# Mutating a minibinder against Ycf66

The target is the uncharacterized protein Ycf66 from Trieres chinensis.

Target sequence: MINFSFGPNIFLGFILGFGILLLYLLRFVKPEVARDEDLFFVTLGLLYSSILVVHGWRLDPILLFSQVLIIASVLGAGWENIRLRGLLVNLTKKKKEKK

Starting minibinder: DHHHYEEEEEKIKTVLLLNIISSPLIGILYDNVKYYSEAIKLMKELGYSEKEIEELKKKREFTKKEIKITKIIHIIHLIAV

A model of the two together, with the target as the first chain:
Amino acid sequence: MINFSFGPNIFLGFILGFGILLLYLLRFVKPEVARDEDLFFVTLGLLYSSILVVHGWRLDPILLFSQVLIIASVLGAGWENIRLRGLLVNLTKKKKEKK
Amino acid sequence: DHHHYEEEEEKIKTVLLLNIISSPLIGILYDNVKYYSEAIKLMKELGYSEKEIEELKKKREFTKKEIKITKIIHIIHLIAV
């Protein structure tokens, strides 16, 4: 009998994976900010999520808390990265118009 | 207690793997600092208000703190193994 215990690691893994997928899908709303390099970071983020889901049960509470901090930073930074790219596009257009 | 040694080794491998994968993800934070600096420069050239520029400067400083904290977390993970 295999007994699967669902710990906080699975929850954190799905939060990261789902958040990264949502951020990636956001580029369909603003395609002008999309970069080819985003696929690399999405792949790394999904890999991180998968490792947390599969292997994260091995982490003690202190290490899991550090994972919460890293996940929050990655998701927040990803959102801000997309927002900043949009801002830069707008500012660049305004600079060219003022020429 | 051989099972304990194997279990501890697998934990160490998991921590190291997570560190390796998350190190490039810190690059997003560095990109954000760069983009903040570029945006601030353009806003000054276009004559944006000091309030708007100061808001971006505060966000840039917060992002720099996030980089420091993430690096500290990575160092702590390496010491723990």
């Amino acid at each position: 009998m295999i007994n699967f215990s669902f710990g906080p690691n699975i929850f954190l893994g799905f939060i990261l994976g789902f958040g990264i997928l949502l951020l990636y899908l956001l580029r369909f709303v603003k395609p002008e900010v999309a970069r080819d390099e985003d696929l690399f970071f999405v792949t790394l983020g999904l890999l991180y999520s998968s490792i947390l889901v599969v292997h994260g049960w091995r982490l003690d509470p202190i290490l899991l808390f550090s994972q919460v901090l890293i996940i929050a930073s990655v998701l927040g930074a990803g959102w801000e990265n997309i927002r900043l790219r949009g801002l830069l596009v707008n500012l660049t257009k305004k600079k060219k118009e003022k020429k | 207690d051989h099972h304990h040694y194997e279990e501890e080794e697998e934990k160490i491998k998991t921590v190291l793997l997570l560190n390796i994968i998350s190190s490039p993800l810190i690059g997003i934070l560095y990109d954000n600092v760069k983009y903040y600096s570029e945006a601030i420069k353009l806003m000054k050239e276009l004559g944006y208000s000091e309030k708007e520029i100061e808001e971006l400067k505060k966000k840039r400083e917060f992002t720099k703190k996030e980089i420091k904290i993430t690096k500290i977390i990575h160092i702590i993970h390496l010491i723990a193994v």

All structures and outcomes here are computed predictions, and none has been checked by experiment.

## The polar patch around the target's N81 and nearby hydrophobic surfaces

Trial 1 makes Y35W and A39V in the binder's first helix, and the design ranks about the same as its parent, the best design so far. The binder's Y35 hydrogen bonds to the target's R35 and rests against N81, L84, R85 and L88. Tryptophan keeps most of that packing but loses the hydrogen bond and the N81 contact, while valine sits more firmly than alanine against the target's L87 and L88. The gains and losses may cancel, and neither mutation is kept.

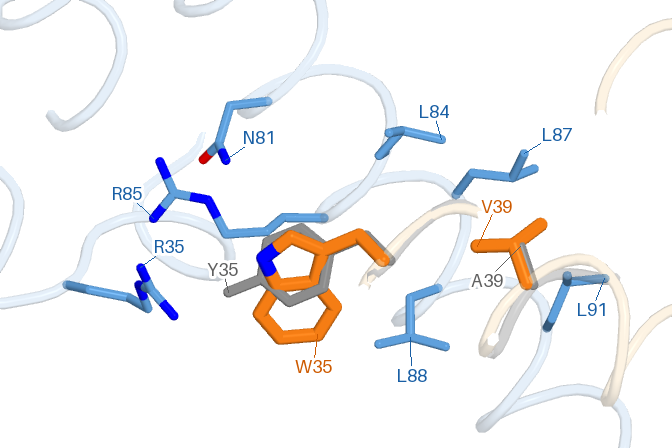
Y35W and A39V, with old side chains in gray, new ones in orange, and the target's R35, N81, L84, R85, L87, L88 and L91 in blue. Dashes in these pictures mark polar contacts in a single prediction; the text counts only contacts that most of the models share.

Trial 2 combines Y35D, E66T and H77Q, and predicted affinity is slightly higher. Aspartate gives up some of the tyrosine's packing but forms a salt bridge with the target's positively charged R35. On the binder's second helix, Q77 keeps the histidine's hydrogen bond to the target's S66, adds one to Q67 and leans against L63. Binder position 66 only grazes the target's S73 before and after. The new polar contacts are a plausible source of the gain, though no single mutation can take the credit. This design becomes the parent.

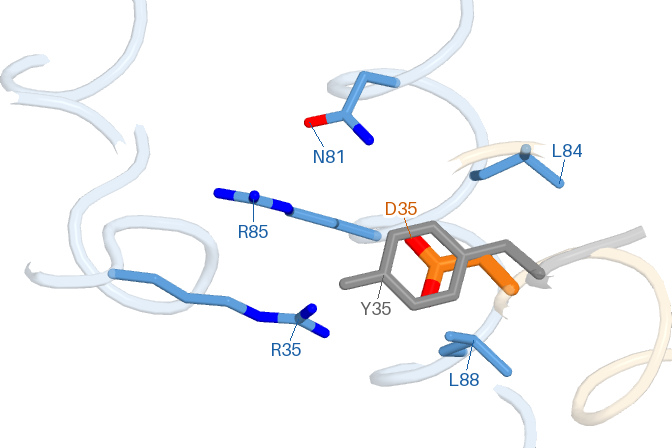
Y35D beside the target's R35, N81, L84, R85 and L88.

In trial 3, N32H and Y36S together are predicted to weaken binding. The binder's N32 hydrogen bonds to the target's backbone at A77 and N81 and to the N81 side chain, while Y36 hydrogen bonds to the target's E80. Histidine and serine both still touch the target's L84, and histidine meets E80, but those hydrogen bonds are gone. Losing this network probably explains the drop, although the two mutations cannot be separated. The parent stays.

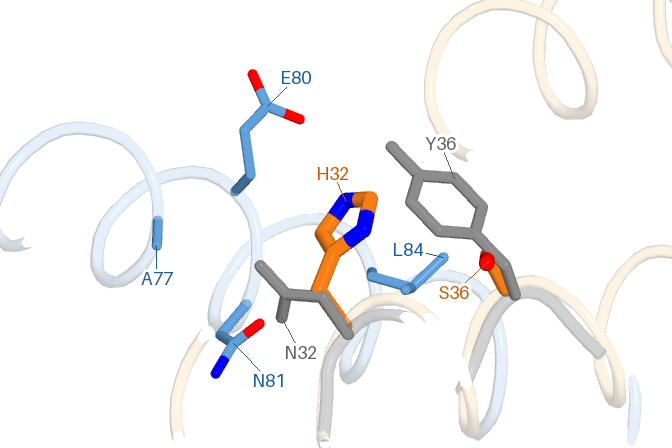
N32H and Y36S with the target's A77, E80, N81 and L84.

Trial 4 introduces S22L, P24G and K41E, and the design ranks worse. Binder position 22 trades its contact with the target's Y48 for one with I70, and glycine at 24 gives up most of the proline's contact with the target's L44. Binder position 41 has no lasting contact in either form. The leucine may be too bulky for its site, or the lost proline contact may matter, but this trial cannot say which. All three are dropped.

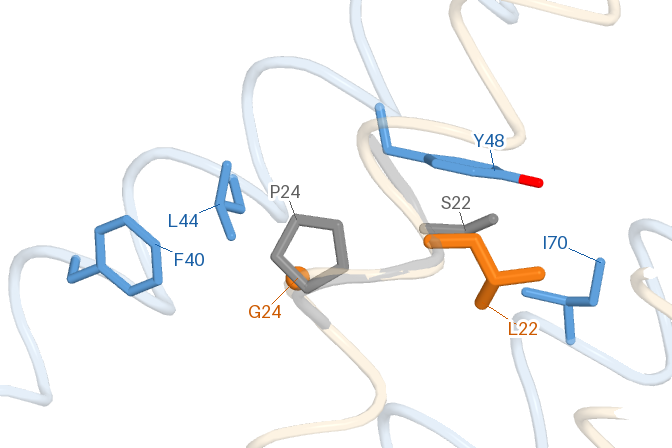
S22L and P24G near the target's F40, L44, Y48 and I70.

N32T alone, in trial 5, is predicted to be harmless. Threonine loses the asparagine's packing against the target's N81 and L84, yet still hydrogen bonds to N81 and to the backbone of A77. Set beside the histidine of trial 3, this suggests that a small polar side chain suits the position as long as it preserves those bonds. With no gain, the parent keeps N32.

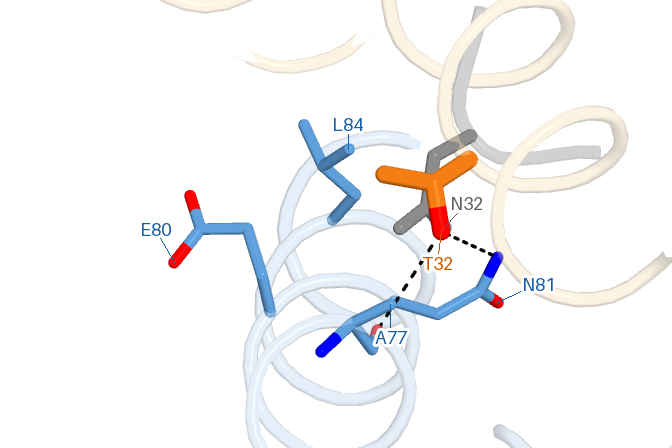
N32T among the target's A77, E80, N81 and L84.

Trial 6 pairs L29F with D31E and leaves predicted affinity about where it was. Phenylalanine keeps the leucine's contact with the target's A77 and extends to S73. Glutamate, one carbon longer than aspartate, forms salt bridges with the target's R35 and R85 and a hydrogen bond with N81. It also remains close to the target's negatively charged E37, and the salt bridge from the binder's K11 to the target's D60 disappears, which may offset the additions. Neither mutation is carried forward.

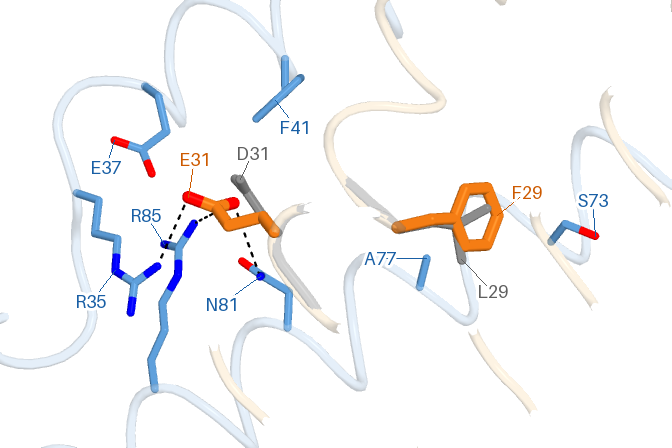
L29F and D31E with the target's R35, E37, S73, A77, N81 and R85.

## The hydrophobic surface from the target's L44 to I70

Trial 7 makes L18A, and predicted affinity is far lower. The binder's L18 nestles against the target's Y48, I51 and L52, a nonpolar cluster well matched to a branched hydrocarbon side chain. Alanine touches Y48 and Q67 but no longer reaches I51 or L52. Farther along the helix, the binder's I21, S22 and P24 lose their respective contacts with the target's L47, Y48 and L44. The leucine therefore appears to anchor this whole stretch, and it stays.

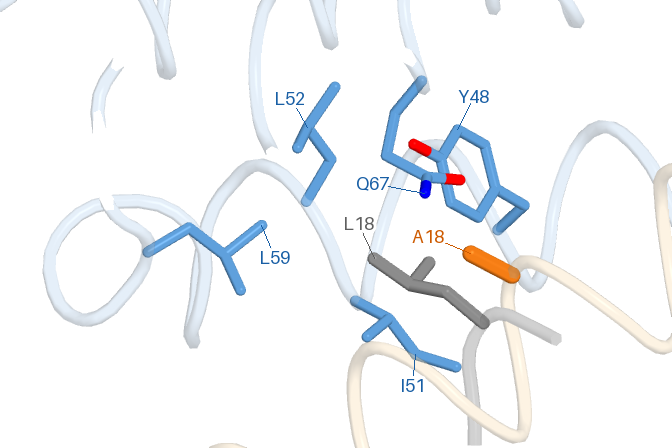
L18A facing the target's Y48, I51, L52, L59 and Q67.

K65A and T66V, in trial 8, make no real difference to the ranking. Binder position 65 has no persistent contact as lysine or alanine, and position 66 only brushes the target's S73 as threonine or valine. These second-helix sites seem too peripheral for the swaps to matter, and the parent is unchanged.

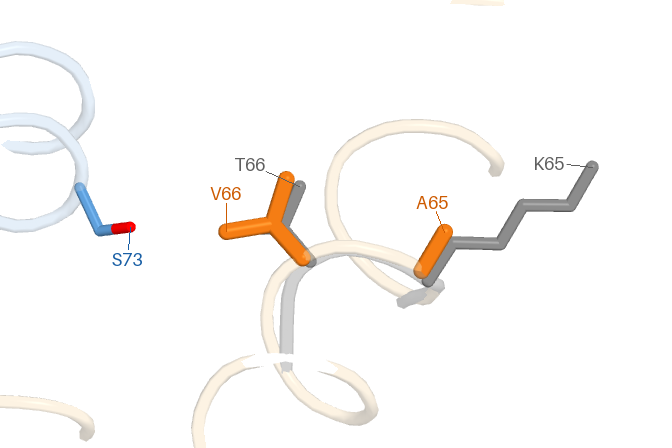
K65A and T66V with the target's S73.

Trial 9 tries A80L, which is predicted to be harmless. Near the end of the binder's second helix, alanine scarcely reaches the target's L63, whereas leucine lies against both I62 and L63. The chemistry matches, but the binder's V15 loses its own contact with L63, and Q77 loses its hydrogen bond to the target's Q67. The exchange may be roughly even, and the mutation is not adopted here.

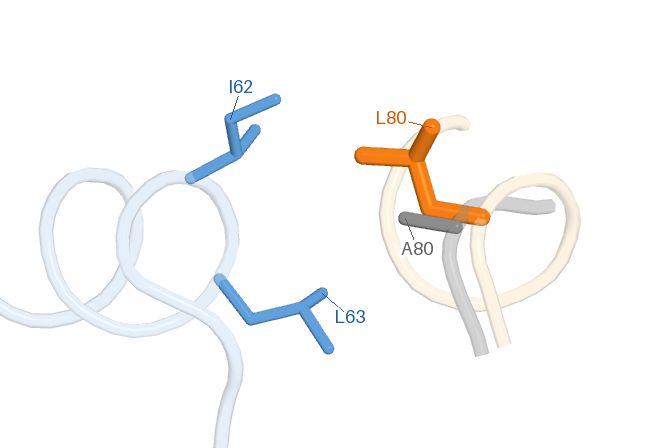
A80L next to the target's I62 and L63.

With H74L in trial 10, the design again ranks level with the parent. Leucine turns the histidine's glancing contact with the target's I70 into proper packing, while the binder's V15 and Q77 stop packing against the target's L63 and S66, respectively. An added hydrophobic contact does not by itself guarantee a better prediction, and H74 stays.

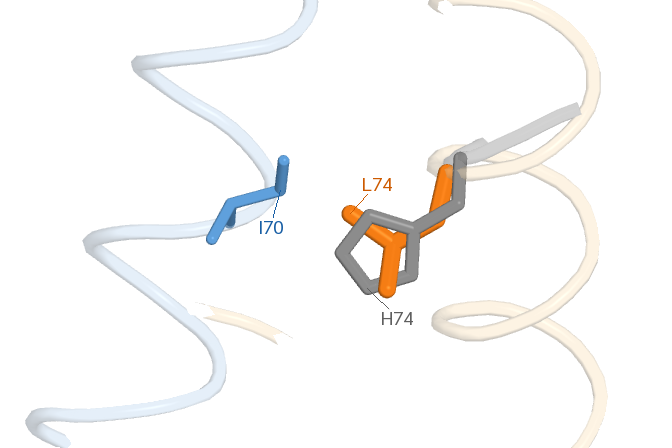
H74L beside the target's I70.

Trial 11 brings P24G and A80L together, and the pair is predicted to strengthen binding. The binder's L80 again meets the target's I62 and L63. At position 24, the proline's packing against the target's L44 gives way to faint contact with F40, F41 and L44.

Because A80L alone was neutral on this same parent, the glycine appears to make the difference, at least when the leucine is present. The contacts do not explain why. Proline constrains the backbone and lacks the amide hydrogen used in helical hydrogen bonds, so removing it may let the helix settle more comfortably. This also shifts suspicion in trial 4 toward the mutations that accompanied P24G. The double mutant becomes the parent.

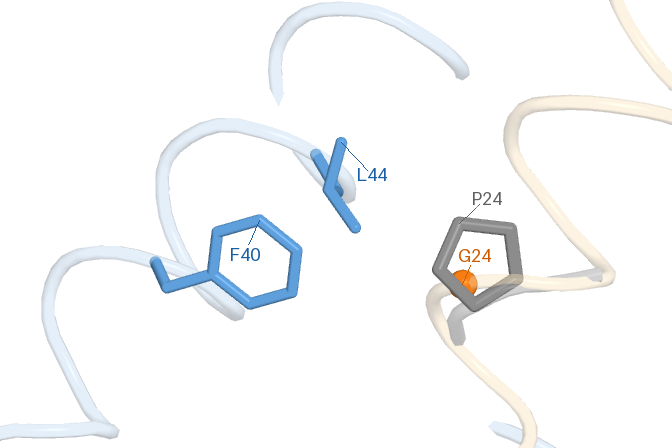
P24G near the target's F40 and L44.

## The charged edge at the target's R35, E37 and R85

Trial 12 tests D31E by itself, and predicted affinity is essentially unchanged. Unlike the parent's aspartate, glutamate makes salt bridges with the target's R35 and R85 and a hydrogen bond with N81. It also presses against the target's E37, whose like charge was already near the aspartate. That repulsion, along with the cost of taking charged groups out of water, may cancel the benefit. D31 is retained.

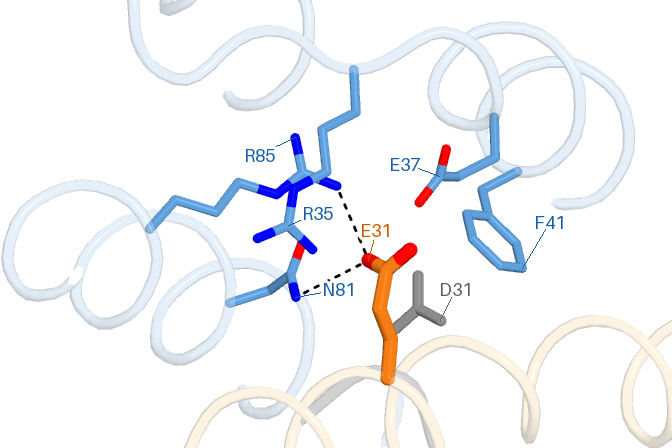
D31E among the target's R35, E37, F41, N81 and R85.

Trial 13 repeats L29F and D31E on the current parent, and the pair ranks neither better nor worse. Phenylalanine again adds contact with the target's S73, and glutamate pairs with R35 and R85 while staying beside E37. As in trial 6, the binder's K11 loses its salt bridge to the target's D60. The same trade seems to balance out in both backgrounds, and the pair is set aside.

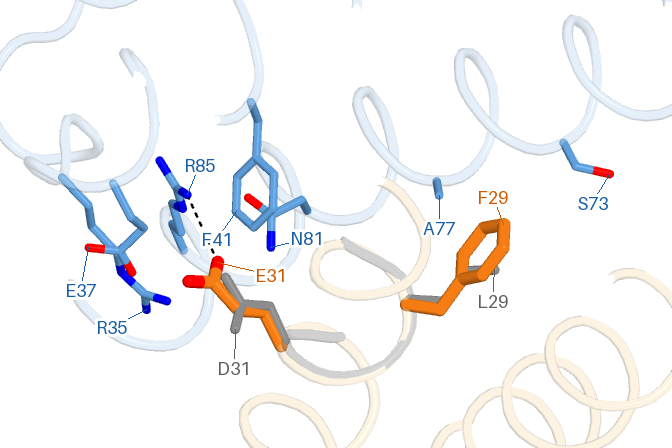
L29F and D31E alongside the target's R35, E37, S73, A77, N81 and R85.

## The middle of the binder's first helix

In trial 14, I21P and S23D are predicted to be harmless. Proline touches the same target residues as the isoleucine it replaces, L44, L47 and Y48, and binder position 23 makes no consistent contact as serine or aspartate. Proline often disrupts a helix, but here its nonpolar ring may cover enough of the same surface to be tolerated. Neither mutation is kept.

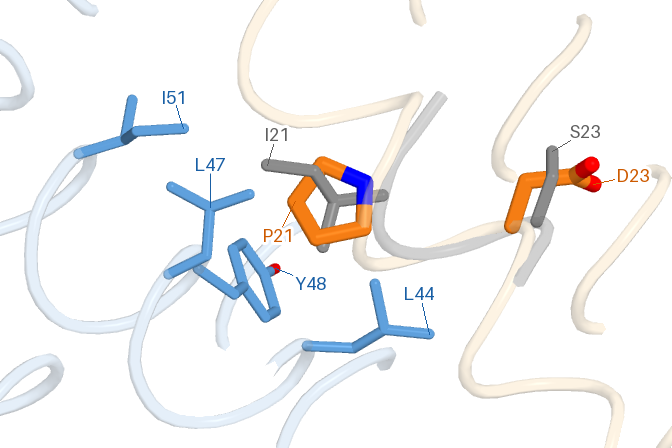
I21P and S23D with the target's L44, L47, Y48 and I51.

Trial 15 isolates L29F, and predicted affinity holds steady. The ring keeps the leucine's contact with the target's A77 and adds S73, with no changes elsewhere. Together with trials 6 and 13, this suggests that the site has room for an aromatic side chain but little use for the extra bulk. L29 remains.

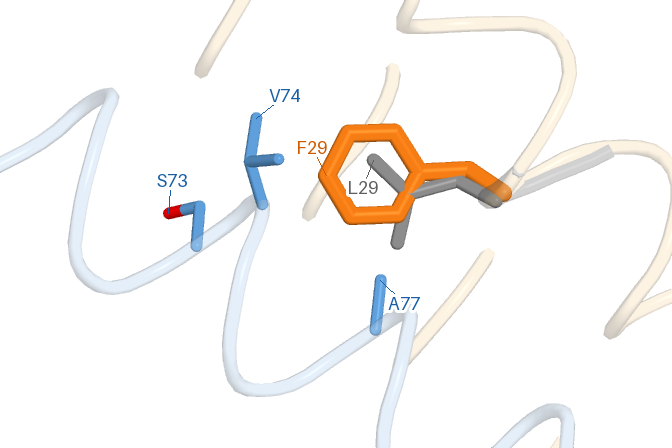
L29F against the target's S73, V74 and A77.

Trial 16 makes S22G, which is predicted to be slightly helpful. Serine rests against the target's Y48, whereas glycine hardly touches it. The binder's K11, I21 and L25 also lose packing against the target's R58, L47 and F41, respectively, so the contacts do not account for the gain. One possibility is that a polar hydroxyl fits poorly in a tight, largely nonpolar site. A shortage of room would also agree with trial 4, where leucine occupied this position, though with other mutations present. S22G is carried forward.

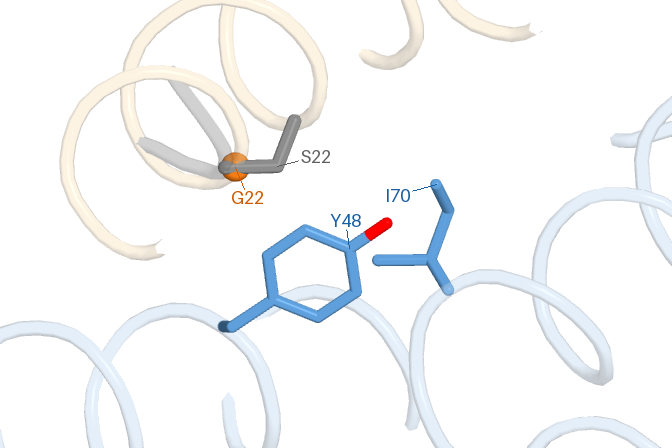
S22G near the target's Y48 and I70.

## The whole interface

The best design overall comes from trial 16 and carries S22G, P24G, Y35D, E66T, H77Q and A80L. It ranks far better than the starting minibinder, and its interface is predicted with confidence.

Final sequence: DHHHYEEEEEKIKTVLLLNIIGSGLIGILYDNVKDYSEAIKLMKELGYSEKEIEELKKKREFTKKTIKITKIIHIIQLILV

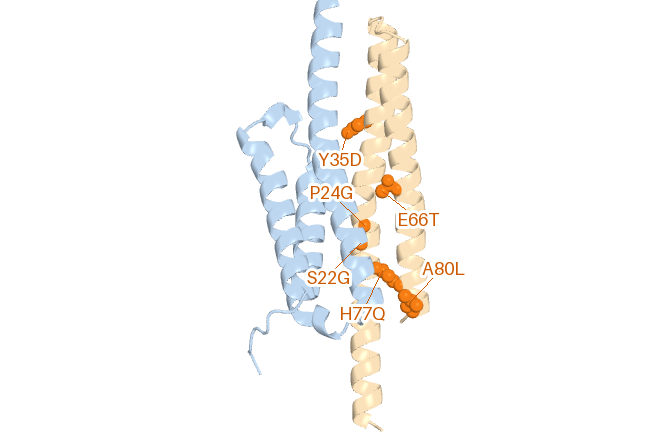
The final complex, with the target in pale blue, the binder in pale orange and the side chains that differ from the start as orange spheres.

The predictions favor a binder whose first helix lays hydrophobic side chains along the target's nonpolar surface. The binder's L18, against the target's Y48, I51 and L52, is the clearest anchor. The binder's L17, I21, L25, I28 and L29 continue that face, and L42, M43 and L46 meet the target's L91, although most of these were never varied. At binder positions 22 and 24, glycine is favored over the starting residues, slightly at 22 and in the company of L80 at 24.

At the polar patch, the predictions favor a small hydrogen-bonding residue at binder position 32, either asparagine or threonine, facing the target's A77 and N81, with Y36 reaching the target's E80. Aspartate at 35 complements the target's R35 and glutamine at 77 bonds to its S66, though their slight benefit appears only as part of a combination. Leucine at binder position 80 fits against the target's I62 and L63.

The changes to avoid are shrinking L18 to alanine, removing the hydrogen bonds of positions 32 and 36 together, and probably placing a bulky residue at 22. Extra packing at 29 or 74 and extra salt bridges from 31, next to the target's E37, are tolerated but bring no predicted gain in affinity.